Designing a minibinder against TrbM from Paracoccaceae

Target, TrbM: MKYLYLATAVLALSPAAADAGAIESACQRAGKPVSRALCSCIQSVADRTLSRSDQKLAAKLLRDPDKADEIRASRRNSHKAFWERYRAFGSRAEQTCS

Starting binder: MKKKEKRLIKFFEKLRKYLKEKKGIEVRLSRLSDSKFVFTFSDGTKVIYDLKTGTFDIIGDPDSESAKIFAIKYILFPWLFD

Predicted starting complex, target first:
Amino acid sequence: MKYLYLATAVLALSPAAADAGAIESACQRAGKPVSRALCSCIQSVADRTLSRSDQKLAAKLLRDPDKADEIRASRRNSHKAFWERYRAFGSRAEQTCS
Amino acid sequence: MKKKEKRLIKFFEKLRKYLKEKKGIEVRLSRLSDSKFVFTFSDGTKVIYDLKTGTFDIIGDPDSESAKIFAIKYILFPWLFD
């Protein structure tokens, strides 16, 4: 019986599906004609390909292009690694959701 | 407003190159007003972009290939195109 409650947790604790994720929120703010299905698809790819901290950083940069340019110009290895993960995410999203 | 316009023009140039080389789609950018621009795609899609809000509206089929590519590229790579 305990394992049934753990399985229920999988069903009940998909709150991320009901929660507008950081990438999904940025997507929906882009304009009225952007479909909810597109933004949801992009967020699903983000959940499979980016950590939660990466998603938070990405959403912040999507709202602040000047900060994005600053981080792009950074010589720090952590920023370079982030951009590589972000590009892989974006390529996957373009293939999956378009 | 000038910095935002320069970013938009840079985004347009990268989008135009991508669409021509990868999809065979042509796109043109026209100014409507101080703050509004129109992307016009060869498949008949138009996107009205507002520099003040950073939002856009699609004229035509929002599920067209041009509309989807514009939305994905703008949403995910407004500063880094491809």
């Amino acid at each position: 019986m305990k394992y049934l409650y753990l399985a229920t947790a999988v069903l009940a604790l998909s709150p991320a599906a009901a929660d507008a994720g950081a990438i999904e929120s940025a997507c929906q703010r882009a304009g009225k004609p952007v479909s909810r299905a597109l933004c949801s698809c992009i967020q699903s790819v983000a959940d499979r390909t980016l950590s939660r901290s990466d998603q938070k950083l990405a959403a912040k940069l999507l709202r602040d292009p000047d900060k994005a340019d600053e981080i792009r110009a950074s010589r720090r290895n952590s920023h370079k690694a982030f951009w590589e993960r972000y590009r892989a995410f974006g390529s996957r999203a373009e293939q999956t959701c378009s | 407003m000038k910095k935002k316009e320069k970013r938009l023009i840079k985004f347009f140039e990268k989008l135009r190159k991508y669409l021509k080389e990868k999809k065979g789609i042509e796109v043109r950018l026209s100014r409507l007003s101080d703050s509004k621009f129109v992307f016009t795609f060869s498949d008949g899609t138009k996107v009205i972009y507002d520099l003040k809000t950073g939002t856009f509206d699609i004229i035509g089929d929002p599920d067209s290939e041009s509309a989807k590519i514009f939305a994905i590229k703008y949403i995910l790579f407004p500063w880094l195109f491809d």

Every structure and every effect on binding described here is a computational prediction, not a measurement.

1. Consider A71→L, K73→L and I75→H in the binder's helix 2. A71 grazes target V34 and L38, K73 forms a salt bridge with target E94, and I75 rests on target C27 and A30. Predicted affinity is neither raised nor lowered, so the starting binder remains the working design. L71 fits more closely against both neighbours, but L73 loses the bridge and H75 keeps only target A30. Gains and losses may cancel.

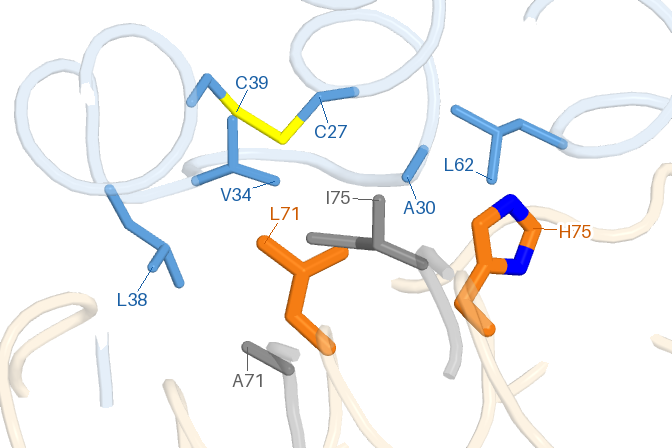
I75→H and A71→L near target C27, A30, V34 and L38, with old side chains gray, new ones orange and target residues blue. Throughout, dashed lines are the polar contacts of just the one model drawn; the text follows the consensus of the predictions, so the two can differ.

2. The I58→V, K68→A variant is built from the working design, where I58 in strand 4 brushes target P33 and K68 in helix 2 has no steady partner. It is predicted to bind neither more strongly nor more weakly, and is set aside. V58 settles against target P33 and A68 just reaches target L38, apparently too little to matter.

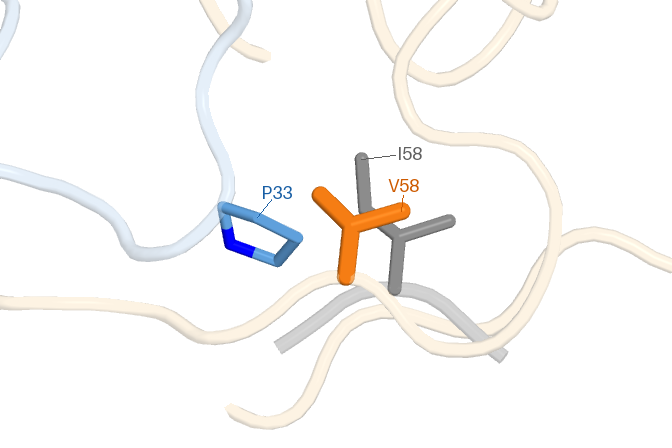
I58→V beside target P33.

3. D57→P alters a strand residue that skims target K32 and P33, and I72→L a helix residue nestled among target L38, E94, C97 and S98. The model estimates no change in binding, and neither edit is kept. Binder F56 loses a backbone hydrogen bond, while L72 trades target C97 for I42. Another aliphatic side chain seems to suit this site.

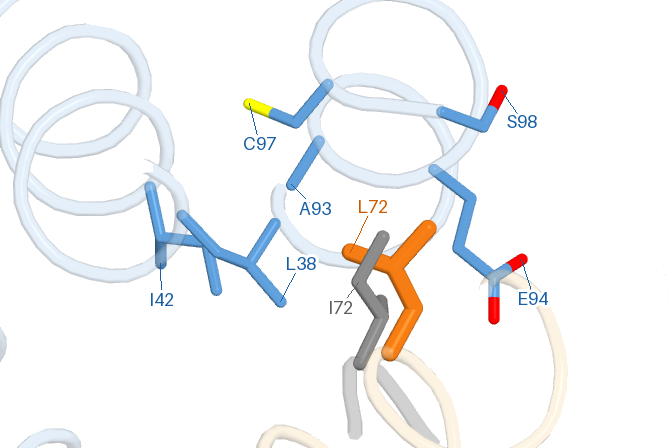
I72→L among target L38, I42, E94, C97 and S98.

4. F56→Q replaces a strand residue that lies on target A30 and V34 and hydrogen-bonds to the A30 backbone, while L80→H changes a loop residue without steady contacts. Predicted engagement holds steady, and the working design stands. Q56 only grazes target K32 and P33, and H80 finds no partner, suggesting that the F56 contacts are dispensable.

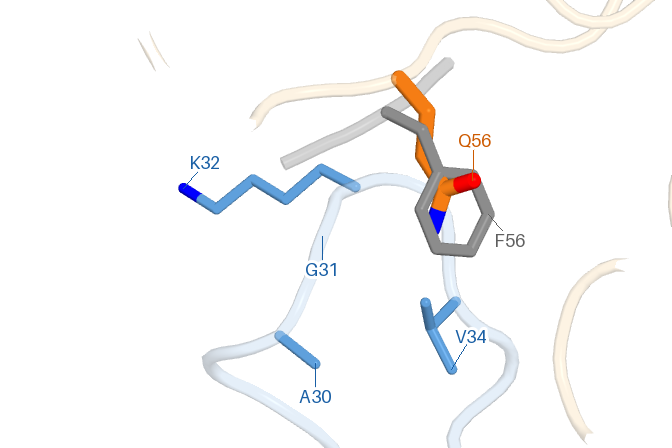
F56→Q near target A30, K32 and V34.

5. Binder I58 and P62 both lightly touch target P33. Were the binder to take on I58→T and P62→G, the expected result would be no change in binding, so both are left out. G62 still skims the target, and T58 gains a backbone hydrogen bond with target K32, which may merely replace a bond to water.

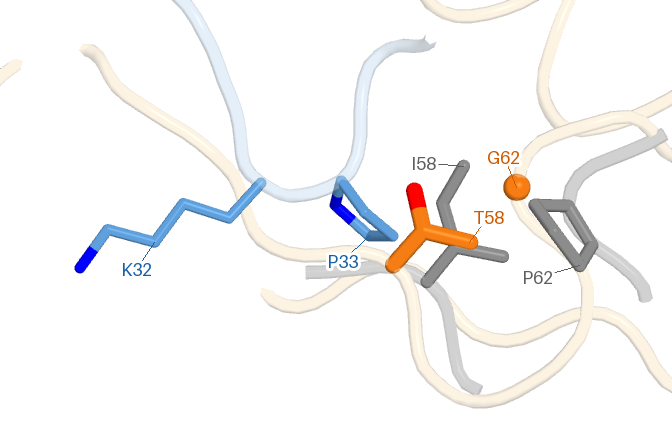
I58→T and P62→G beside target K32 and P33.

6. Consider K73→M, which removes the charge paired with target E94, and L80→R at the unengaged loop position. Computed affinity stays level, and the edits are dropped. Neither new side chain holds a contact, but binder Y18 now hydrogen-bonds to target E94, perhaps compensating for the salt bridge.

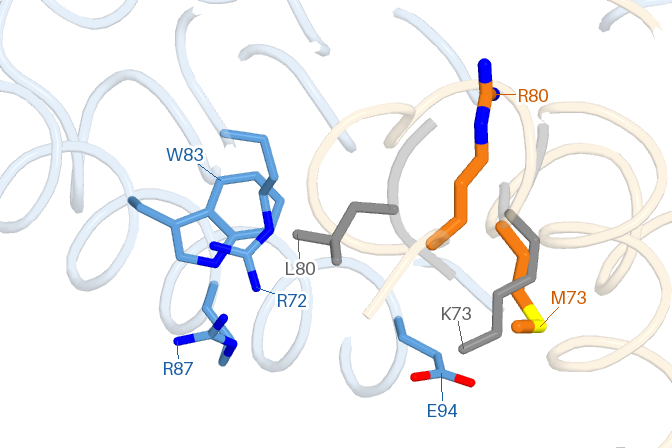
L80→R and K73→M with target R72, W83, R87 and E94.

7. The R7→Q, F77→E variant replaces a helix 1 arginine that touches target P65 and forms salt bridges with D66 and D69, and a loop ring lying on target G90. It is modelled as neither stronger nor weaker and is not retained. Both new residues lose contact, while binder Y18 reaches target E94 and binder K68 meets target S98, possibly offsetting the loss.

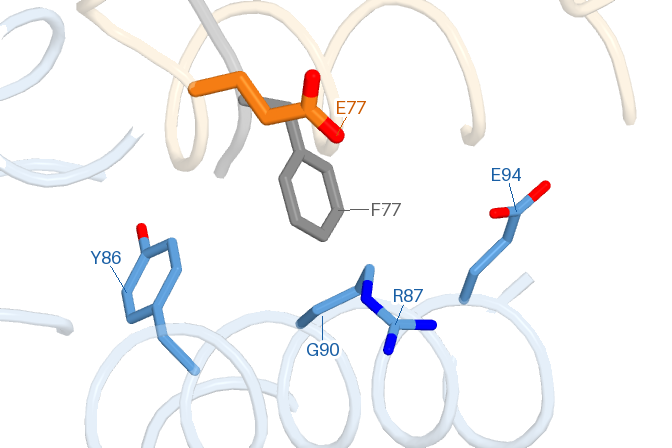
F77→E near target Y86, R87, G90 and E94.

8. K3→N replaces a helix 1 lysine paired with target D66, and L80→W enlarges a residue with no steady partner. The model estimates unchanged binding, and the working design stays. Neither N3 nor W80 engages the target, so this salt bridge probably contributes little.

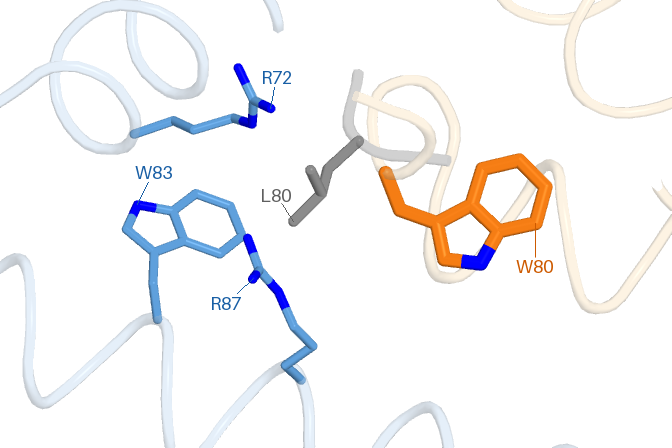
L80→W with target R72, W83 and R87.

9. I72→F, L76→R and F77→H come together. I72 sits against target L38, E94, C97 and S98, L76 against target I42 and F89 with a backbone hydrogen bond to Y86, and F77 on target G90. Predicted engagement fades, and the variant is discarded. The model finds no reliable placement for it. Extra bulk at 72 or a charge amid nonpolar groups at 76 could be responsible, but no edit is isolated.

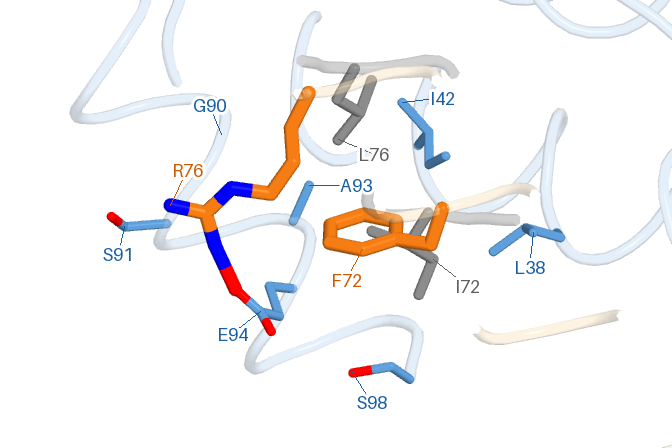
I72→F and L76→R with target L38, I42, A93 and E94.

10. Binder F56 lies on target A30 and V34, binder I75 on target C27 and A30, and binder L76 on target I42 and F89. Were they to undergo F56→L, I75→F and L76→F, predicted binding would be about the same, so nothing carries forward. L56 makes backbone hydrogen bonds with target A30 and K32, F75 keeps target A30, and F76 meets target I42 and L62. These sites seem to accept varied hydrophobic shapes.

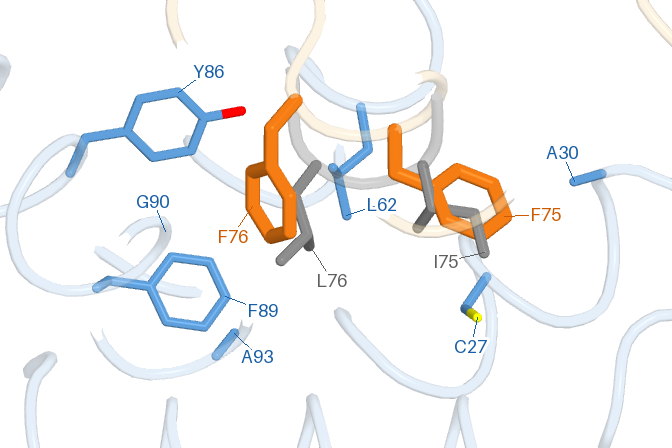
L76→F and I75→F near target C27, A30, L62 and F89.

11. Consider K3→Y and F77→I, at the salt bridge to target D66 and the contact with target G90. Predicted affinity neither rises nor falls, and both edits are set aside. Y3 hydrogen-bonds to target D69, I77 brushes target E94, and binder L80 reaches target W83, plausibly an even exchange of minor contacts.

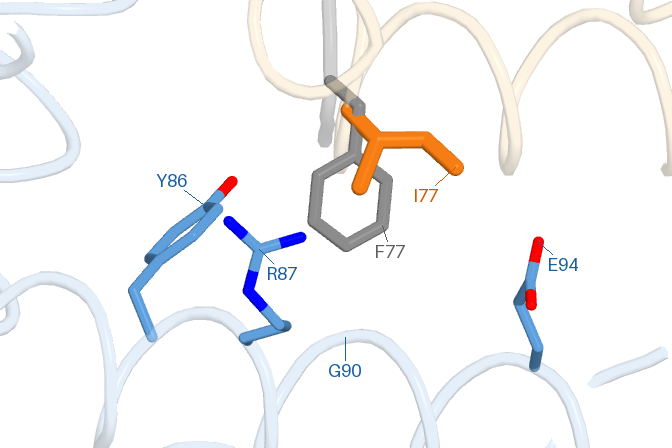
F77→I near target Y86, R87, G90 and E94.

12. The R7→E, D57→K variant reverses two charges: R7 pairs with target D66 and D69, and D57 skims target K32 and P33. It is predicted to be the stronger binder and becomes the working design. Neither new residue holds a contact, but the binder shifts. Its Y18 hydrogen-bonds to target E94, its L76 and F77 reach target C27 and I42 respectively, and its F56 leaves target A30 and V34. Repulsion between E7 and the target aspartates might favor this pose, though neither edit can be credited alone.

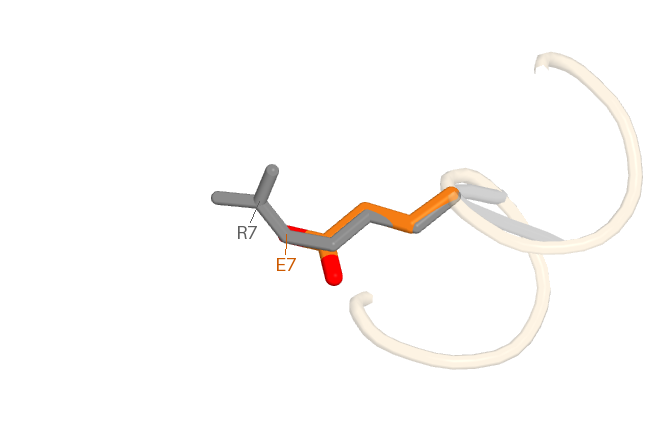
R7→E with the old binder laid onto the new pose and no target residue close enough to draw.

13. Y18→W replaces the helix 1 residue bonded to target E94, and F77→I a ring now surrounded by target I42, L62, F89, G90 and A93. The model estimates diminished binding, so neither is kept. The binder moves again, with W18 only grazing target E94 and I77 meeting target L62, W83 and Y86. Since variant 11 tolerates I77, the cost may lie in the lost hydrogen bond or in the ring's larger role in the shifted pose.

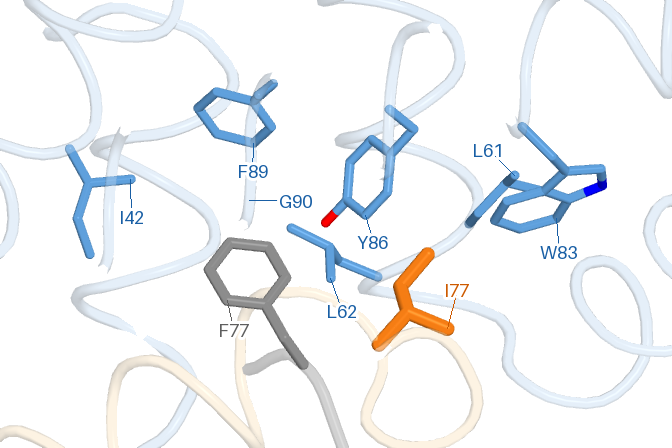
F77→I among target I42, L62, W83, Y86 and F89.

14. I75→D, F77→Q and W79→Q make three hydrophobic residues polar. I75 touches target V34, F77 fills the patch around target I42 and F89, and loop residue W79 lies along target W83, Y86, R87 and G90. Predicted engagement fades sharply, and the working design stands. No dependable pose emerges, probably because polar groups are costly to bury against this largely nonpolar surface. Variant 7 tolerates a polar residue at 77 in the earlier pose, so the three may not share the blame equally.

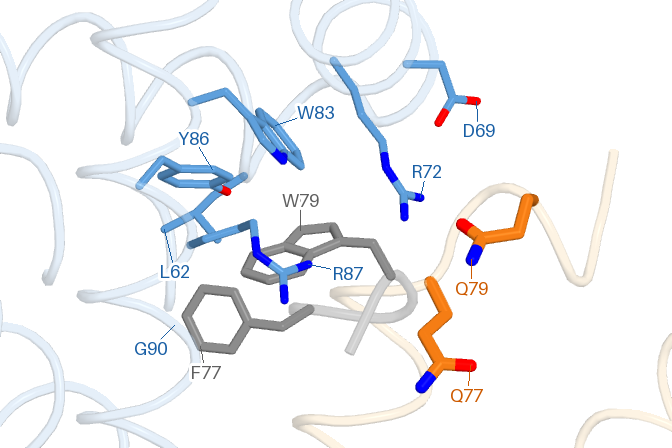
W79→Q and F77→Q laid onto the earlier design's pose, near target L62, W83, Y86 and G90.

15. In helix 2, binder E65 grazes target S98 and binder I75 rests on target V34. Were the binder to take on E65→I and I75→V, the predicted result would be improved binding, so both join the working design. I65 has no steady partner, V75 sits on target A30, binder L80 gains target S91, and binder I72 loses target S98. The smaller valine or the removed charge may help seat the helix, but the contacts offer no clear explanation.

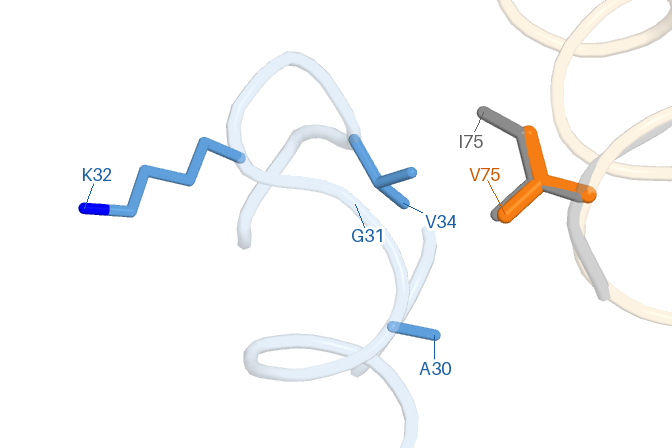
I75→V beside target A30, G31, K32 and V34.

16. Consider I72→H and L80→N, where I72 presses against target L38 and E94, and L80 now lies on target G90, S91 and E94. Computed affinity is greatly lowered, and the edits are dropped. The binder can no longer be placed with confidence. Both edits put polar groups at packed positions, a plausible cause. Polar residues at 80 are tolerated in variants 4 and 6, but there that position makes no steady contact.

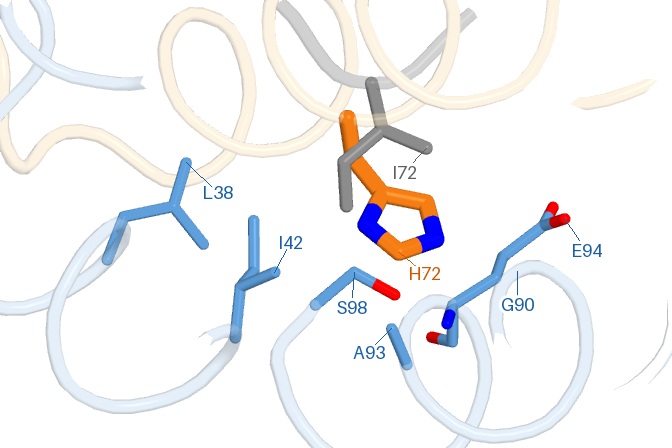
I72→H among target L38, I42, A93 and E94.

17. The K23→R, K57→E, I69→L variant is built from the working design, where K23 in helix 1 and I69 in helix 2 brush target S98, and K57 skims target P33. It is predicted to bind far more strongly, and all three edits are kept. In a shifted pose, R23 hydrogen-bonds to target S98 and the E94 backbone, L69 rests on target E94, and E57 remains marginal. Binder F56, K68 and I72 gain target V34, S98 and A93 respectively, while binder Y18 and D63 lose hydrogen bonds. Arginine's several donors and leucine's fit may secure the end of the target's last helix, though their effects are not separated.

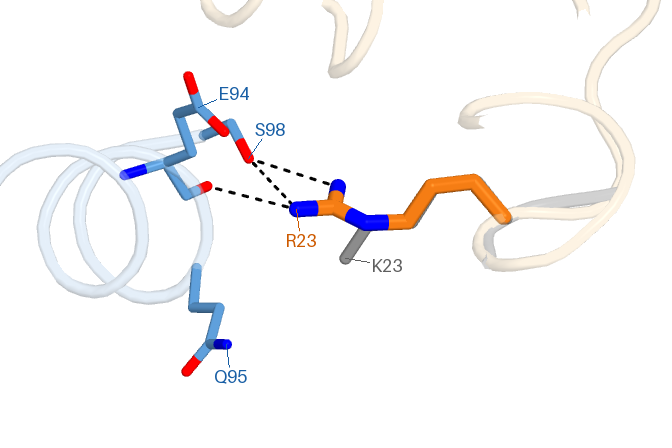
K23→R near target E94, Q95 and S98, with the old binder laid onto the new pose.

Variant 17 is the best design overall, carrying R7→E, K23→R, D57→E, E65→I, I69→L and I75→V. Its interface is confidently modelled, and its predicted binding is far better than that of the start.

Final binder: MKKKEKELIKFFEKLRKYLKEKRGIEVRLSRLSDSKFVFTFSDGTKVIYDLKTGTFEIIGDPDSISAKLFAIKYVLFPWLFD

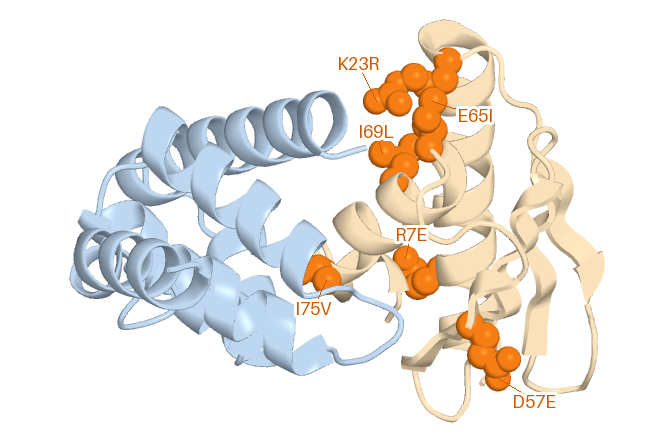
The final complex, with the target pale blue, the binder pale orange and side chains that differ from the start as orange spheres.

The predictions favor a hydrophobic face on the binder's helix 2 and the following loop. Position 72 suits isoleucine or leucine against target L38, position 75 suits valine near target C27 and V34, though larger residues fit, and position 76 suits leucine or phenylalanine against target I42. Binder P78, never edited, covers target L62, while the rings of binder F77 and W79 together cover target W83, Y86 and G90. Around target E94 and S98, the favored design offers hydrogen bonds from R23, packing from L69 and a salt bridge from K73.

The starting salt bridges appear replaceable, as do strand positions 56 to 58. The predictions argue against a ring at 72, a charge at 75 or 76, a polar residue at 79, and giving up F77 or L80 once they pack extensively. Each of these cautions is inferred from variants with several edits.